Q: An isoleucine on a strand of the target, flanked by a glutamate and a valine, marks this site. The protein is N-acetyltransferase GCN5 from Rhodobacterales, possibly just one domain of it, and the binder is a 75-residue minibinder.

Target: MDVRIRPLVRDDSAAVGRIFFLAVHEGTRTAYTAAERLAWAGETIDLASWATRVAQLQGRVAELNGEPVGVMTIDARGYIDLAFVLPSCAGRGIGARLLRACAARAADLGATALSAHASLVARPFFEAQGWHVEAQEIVERRGVPLRRFRMTGPLPTDR

Starting binder: MTKEELKEEAKKLIKKFKEKGLTLIFNGNLLDEDGKPRPAPLVFGADAKKDDELLNLMTKEALEVAVRVMKEALK

Here is the predicted structure of the unmutated complex.
Amino acid sequence: MDVRIRPLVRDDSAAVGRIFFLAVHEGTRTAYTAAERLAWAGETIDLASWATRVAQLQGRVAELNGEPVGVMTIDARGYIDLAFVLPSCAGRGIGARLLRACAARAADLGATALSAHASLVARPFFEAQGWHVEAQEIVERRGVPLRRFRMTGPLPTDR
Amino acid sequence: MTKEELKEEAKKLIKKFKEKGLTLIFNGNLLDEDGKPRPAPLVFGADAKKDDELLNLMTKEALEVAVRVMKEALK
């Protein structure tokens, strides 16, 4: 497996949109109904919206054999907005590698803790990384309630 | 249901959310000073007085969606 972690750049917006769309529609089927997945990710990939959103985000992309397969974003306060890996690449430690890279960047910017709003599917990943649930929230999207978990985590050590 | 009836139903549902330790984040529209809708995330469950103020600013249509969403989430 030839996985490379690199900075997220503006030209990644189509790949980010694809990773998000597939991760939601295919990768969350065990935890979310079709109606919930449609409310969350939509019917199609909105490339214009993703171009705008990615331009405002910082983070890392994971590549497998030169193809983007994962994305994680983080800001200077340690907040992770996006954390997705293609379902076909799940279970290979890619998420953990992305988190280490993002956390190192946040630490350089002065963050003292990490935080995110995790889906039902992402919560076990963050818990395995030593994160804790602080609160449970219901977010309405397109008339559908979506459960999420506000989570916090430590900066990883060099171990 | 009238707008006032929907607001009262919403208050009851928000109380159930608080009892379960749940926060509701509703992505709806508020009425501005001119009566025009604008998008805003609304956070319910922290302060009953603030919750009432937010409910008063919602359109009837937004209240209908919020009530339906809360009922579904509580199932």

How does the binder meet that isoleucine?

A: The isoleucine is I138, and all residues numbered above 75 belong to the target. The binder lays its first strand alongside it, with backbone hydrogen bonds to I138 and E140, while its third helix covers G143 and P145. Every structure here is computed, and so is every verdict on whether a swap strengthens, weakens or maintains binding. Each variant is compared with the template, the best design so far.

Q: In the first helix, F17 rests against I138. On the strand, T23 bonds to the backbone of I138, and I25 to those of I138 and E140 while touching E137 and V139. Which way does F17Y+T23I+I25M shift affinity?

A: Downward; predicted affinity drops sharply, and no reliable bound structure emerges. A new hydroxyl near the hydrophobic I138 could be costly, as could a flexible methionine on the strand, but the three swaps cannot be separated.

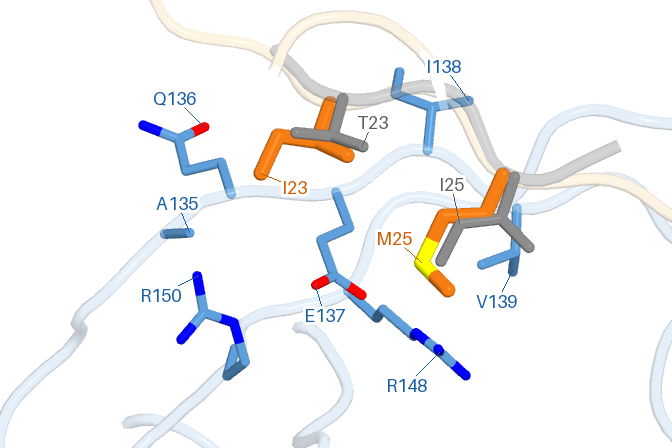
I25M and T23I near target Q136, E137, I138 and V139, with old side chains gray, new ones orange and target residues blue. The close-ups each come from a single predicted structure, whose polar contacts are dashed; a bond that most other predictions lack is treated as absent in the text.

Q: L22, in the loop before the strand, leans on Q136, and I25 lies over E137 and V139. Is L22N+I25L an upgrade?

A: No, a large predicted downgrade, with the binder's placement uncertain. Asparagine removes hydrophobic surface, and leucine lacks the branch next to the backbone that suits isoleucine to strands. Either could contribute.

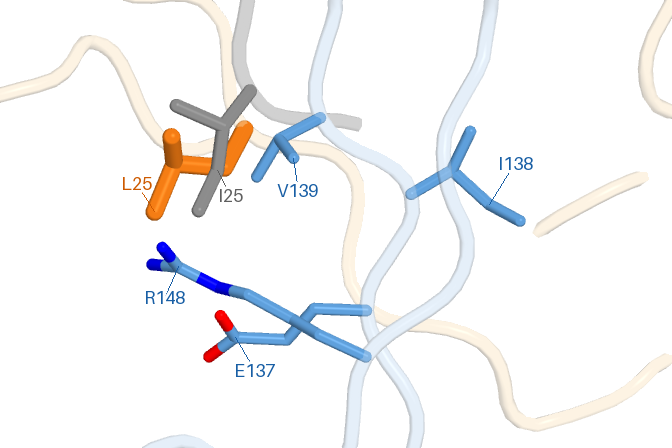
I25L beside target E137, V139 and R148.

Q: V69, in the third helix, touches E140, G143 and P145. Should I expect V69A, combined with the strand swap as I25L+V69A, to leave binding intact or change it?

A: Expect a change, much for the worse; the complex is no longer modelled convincingly. Alanine may leave a gap against the target's loop. I25L appears in both this variant and the previous one, which makes it suspect without isolating it.

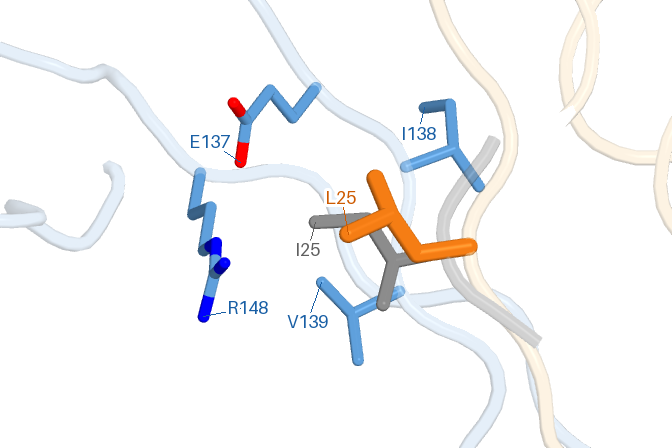
I25L with target E137, I138, V139 and R148.

Q: L22 contacts Q136, while the loop residue K50 has no lasting contact with the target. Predict the direction for L22I+K50Y.

A: Neither direction; affinity is likely about unchanged. I22 reaches E137 as well as Q136, and Y50 stays out of the interface. Binder A73 gains a backbone hydrogen bond to R147, and D47 forms a salt bridge with R150 but nears the like-charged E137. Gains and costs may cancel. The starting design remains the template.

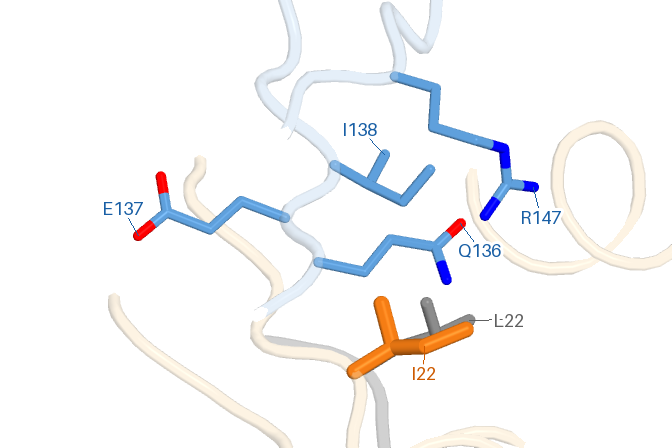
L22I beside target Q136, E137 and I138.

Q: G21 only grazes Q136, L22 rests on it, and V69 covers E140, G143 and P145. Is G21L+L22M+V69I an upgrade?

A: No, a severe computed downgrade, with no dependable docking. Leucine may fit poorly into a loop shaped around glycine, but the other swaps could share the blame.

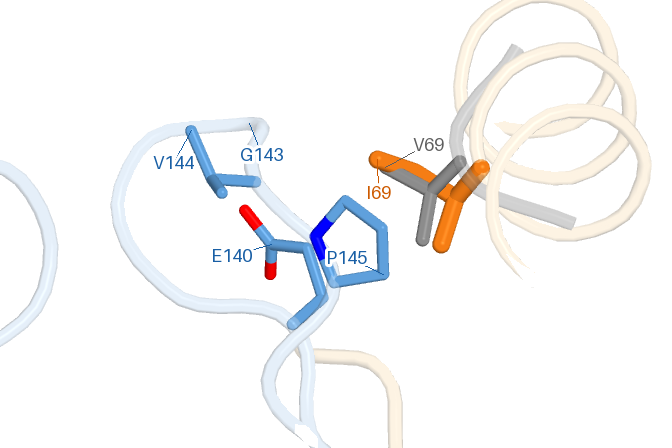
V69I facing target E140, G143 and P145.

Q: Back on the strand, I25 touches E137 and V139, and N27 hydrogen-bonds with E140. Does I25D+N27Y leave binding intact or change it?

A: It leaves predicted binding about intact, and the template stays. D25 keeps both backbone bonds and the V139 contact, and adds a salt bridge to R148, though it sits near the negative E137. Y27 merely brushes E140. The salt bridge may offset the repulsion and the lost N27 bonds, so position 25 apparently need not be hydrophobic.

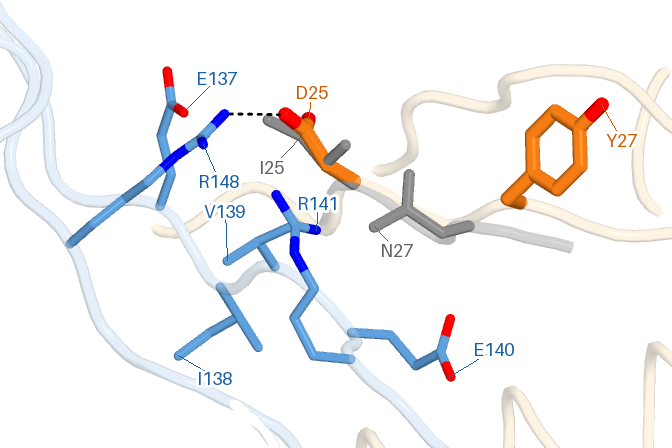
I25D and N27Y near target E137, V139, E140 and R148.

Q: The strand's L24 lies against I138, and F26 against E140. Which way does L24V+F26L move affinity?

A: Downward, and steeply, in the prediction, which finds no trustworthy binding arrangement. Both side chains shrink, so they plausibly leave too little bulk to cover I138 and the side chain of E140.

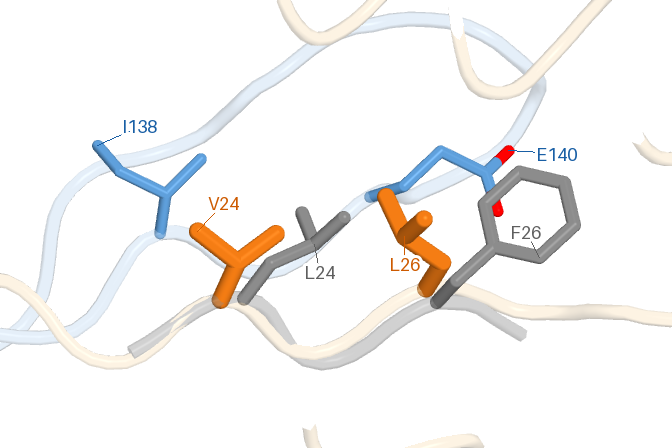
L24V and F26L opposite target I138 and E140.

Q: L22 touches only Q136, and V69 meets E140, G143 and P145. Is L22I+V69I an upgrade?

A: Yes, a predicted upgrade, and it becomes the template. I22 spans Q136, E137 and I138. I69 keeps valine's partners with one more carbon, perhaps fitting more snugly, and N27 gains a further hydrogen bond to E140. Both swaps have appeared before, in a neutral and a much poorer variant respectively, so their companions seem to matter.

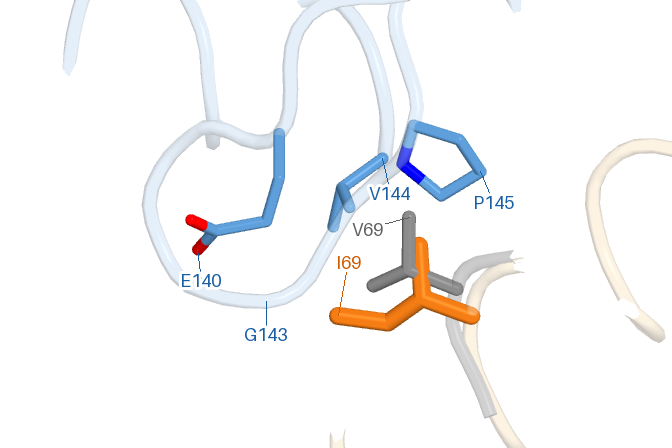
V69I against target E140, G143, V144 and P145.

Q: In this template, T23 makes backbone bonds with Q136 and I138, and E72, in the third helix, rests on P145. Should I expect T23V+E72D to preserve binding or change it?

A: Expect it to change, greatly for the worse. Yet V23 keeps those bonds and D72 still touches P145, so the contacts don't explain the loss. Aspartate's weaker preference for helices is one possibility, and the missing threonine hydroxyl another.

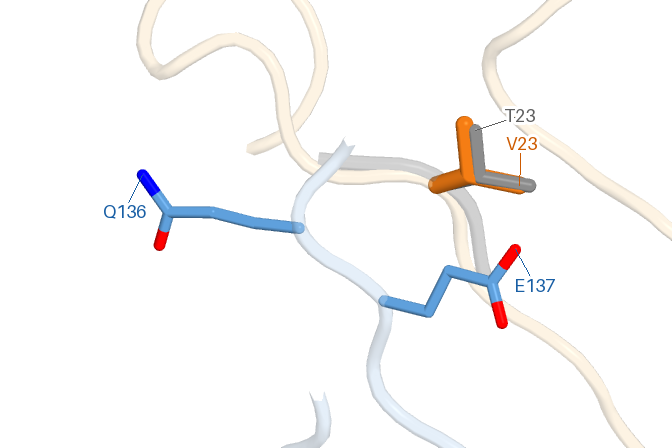
T23V beside target Q136 and E137.

Q: G21 skims Q136, L24 contacts I138, and A66, in the third helix, has no stable target contact. Predict the direction for G21N+L24F+A66M.

A: Upward; affinity likely rises, and all three swaps enter the template. N21 still only skims Q136, F24 lies on I138, and M66 makes no steady contact. Binder G28 gains a backbone bond to E140 as N27 gives up its added one. The larger ring may cover I138 better, though methionine could also help by filling out the binder's core.

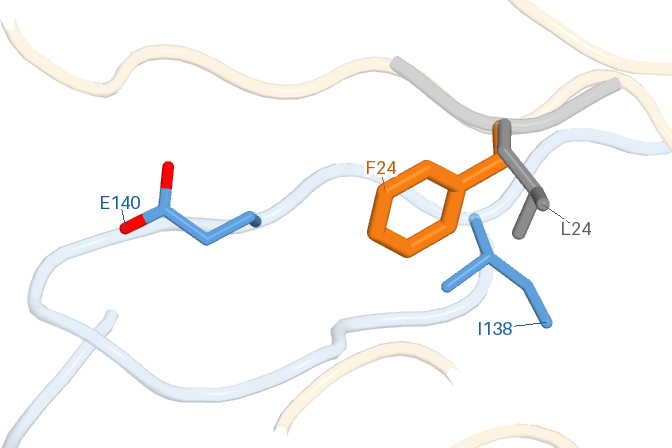
L24F next to target I138 and E140.

Q: I25 still sits over E137 and V139, and F26 against E140. Is I25M+F26A an upgrade?

A: No, a major downgrade by prediction. M25 retains isoleucine's contacts and A26 still reaches E140, but N27 loses its bond to the E140 backbone, and the bond from G28 goes too. Removing the ring may loosen that end of the strand, although I25M is also in an earlier poor variant.

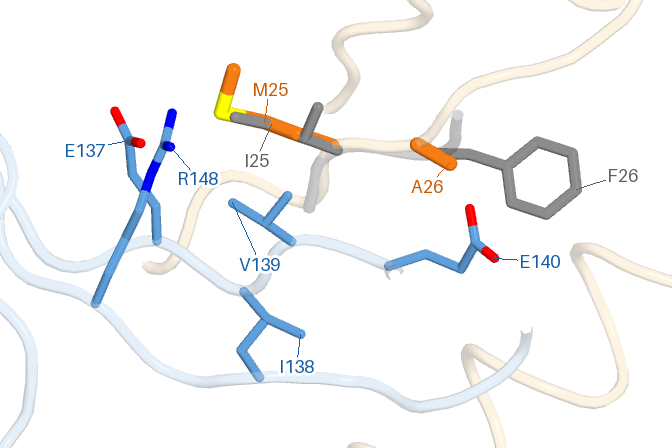
I25M and F26A along target E137, V139 and E140.

Q: I22 spans Q136 through I138, F24 covers I138, and A73, in the third helix, touches I138 and P145. Does I22D+F24H+A73Q leave binding intact or change it?

A: It changes predicted binding, far for the worse, and the binder finds no convincing position. All three swaps bring polar groups around the hydrophobic I138, where shedding water would probably be costly. D22 might also repel E137.

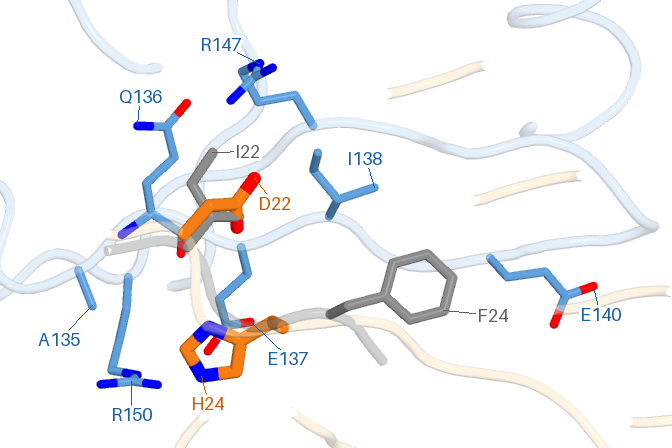
I22D and F24H near target Q136, E137 and I138, with the variant overlaid on the earlier design's pose.

Q: I69 contacts E140, G143 and P145, and A73 contacts I138 and P145. Which way does I69L+A73G shift affinity?

A: Downward; it likely drops a long way. L69 loses P145, G73 scarcely reaches I138 or P145, and the G28 bond to E140 disappears. The helix seems to lose its grip on the proline, and glycine may also weaken the helix itself.

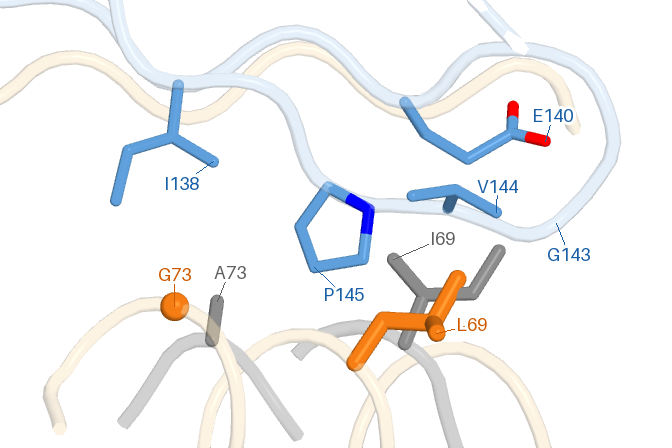
I69L and A73G facing target I138, G143 and P145.

Q: G28, on the strand, bonds to E140 through its backbone, I22 lies along Q136 to I138, and A73 meets I138 and P145. Is I22L+G28A+A73R an upgrade?

A: No, a heavy predicted downgrade, leaving the bound geometry in doubt. Arginine is long and charged, and may not fit where alanine does, especially with the target's R147 nearby. Restoring leucine at 22 or adding a methyl at 28 could also cost something.

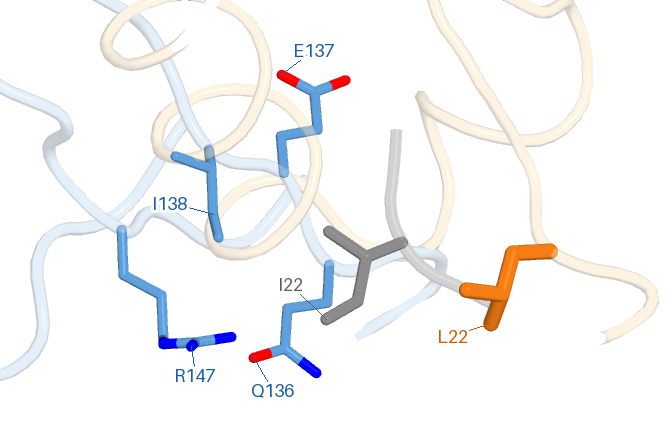
I22L near target Q136, E137 and I138, with the variant superposed on the earlier design's pose.

Q: I25 touches E137 and V139, G28 bonds to E140, and E72 leans on P145. Should I expect I25V+G28H+E72W to leave binding intact or change it?

A: Expect a change for the worse, though a less drastic one. V25 keeps its backbone bonds and V139 but loses E137, and H28 has no steady target contact. W72 reaches V144 as well as P145, which apparently does not make up for the losses.

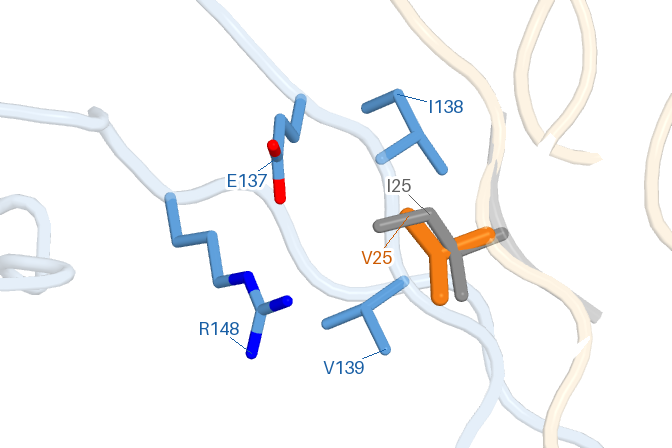
I25V beside target E137, V139 and R148.

Q: A62 and V65 sit in the third helix, neither in lasting contact with the target. Predict the direction for A62S+V65N.

A: Upward; affinity likely rises, and this becomes the template. Neither polar replacement makes steady contact either. G28 loses its bond to E140 and binder D47 ends up close to the like-charged E137, so the contacts don't account for the gain. An indirect effect on how the helix sits is possible.

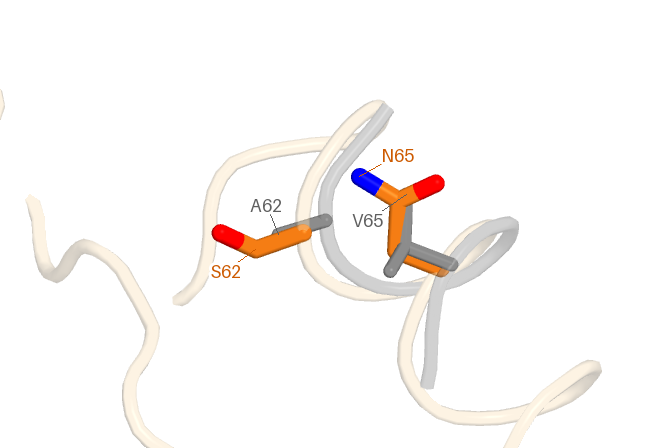
A62S and V65N, with no target residue close enough to be drawn.

Q: The loop residue D47 forms a salt bridge with R150 while lying near E137, and A73 touches I138 and P145. Is D47E+A73F an upgrade?

A: No, a large computed downgrade. E47 keeps the salt bridge and escapes E137, and F73 retains both of alanine's partners, but E72 loses P145. The bulky ring may push the helix away from the proline, though the swaps are not tested apart.

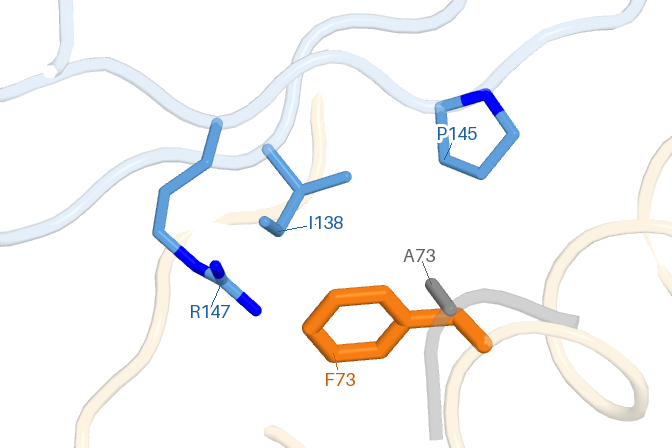
A73F against target I138, P145 and R147.

Q: Which design is best overall?

A: The template carrying G21N+L22I+L24F+A62S+V65N+A66M+V69I. Its interface is modelled with confidence, and its predicted binding is far better than that of the starting design.

Final binder: MTKEELKEEAKKLIKKFKEKNITFIFNGNLLDEDGKPRPAPLVFGADAKKDDELLNLMTKESLENMVRIMKEALK

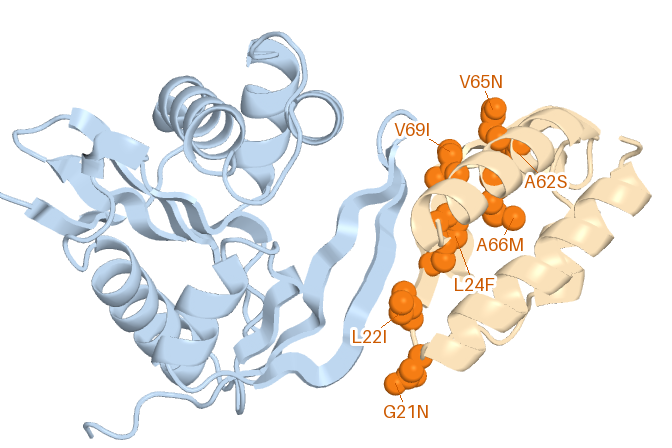
The whole final complex, with the target pale blue, the binder pale orange and side chains that differ from the start as orange spheres.

Q: What does this target want from a binder?

A: The predictions favor a strand paired with the target's backbone at Q136, I138 and E140, through binder T23, I25 and N27. They also favor hydrophobic cover around it: isoleucine at 22 and phenylalanine at 24 over I138, and phenylalanine at 26 against E140. Position 25 keeps isoleucine, although aspartate, paired with R148, is tolerated alongside N27Y.

On the helix, they favor isoleucine at 69 against G143 and P145, glutamate at 72 on the proline, and a small alanine at 73 between I138 and P145. The loop's D47 supplies a salt bridge to R150.

They disfavor polar groups crowding I138, smaller side chains at 24, 26 or 69, and leucine or methionine at 25. Every variant that replaces A73, whether with glycine or something larger, is predicted to bind far worse. All these swaps come in combinations, so each preference for a single position remains an inference.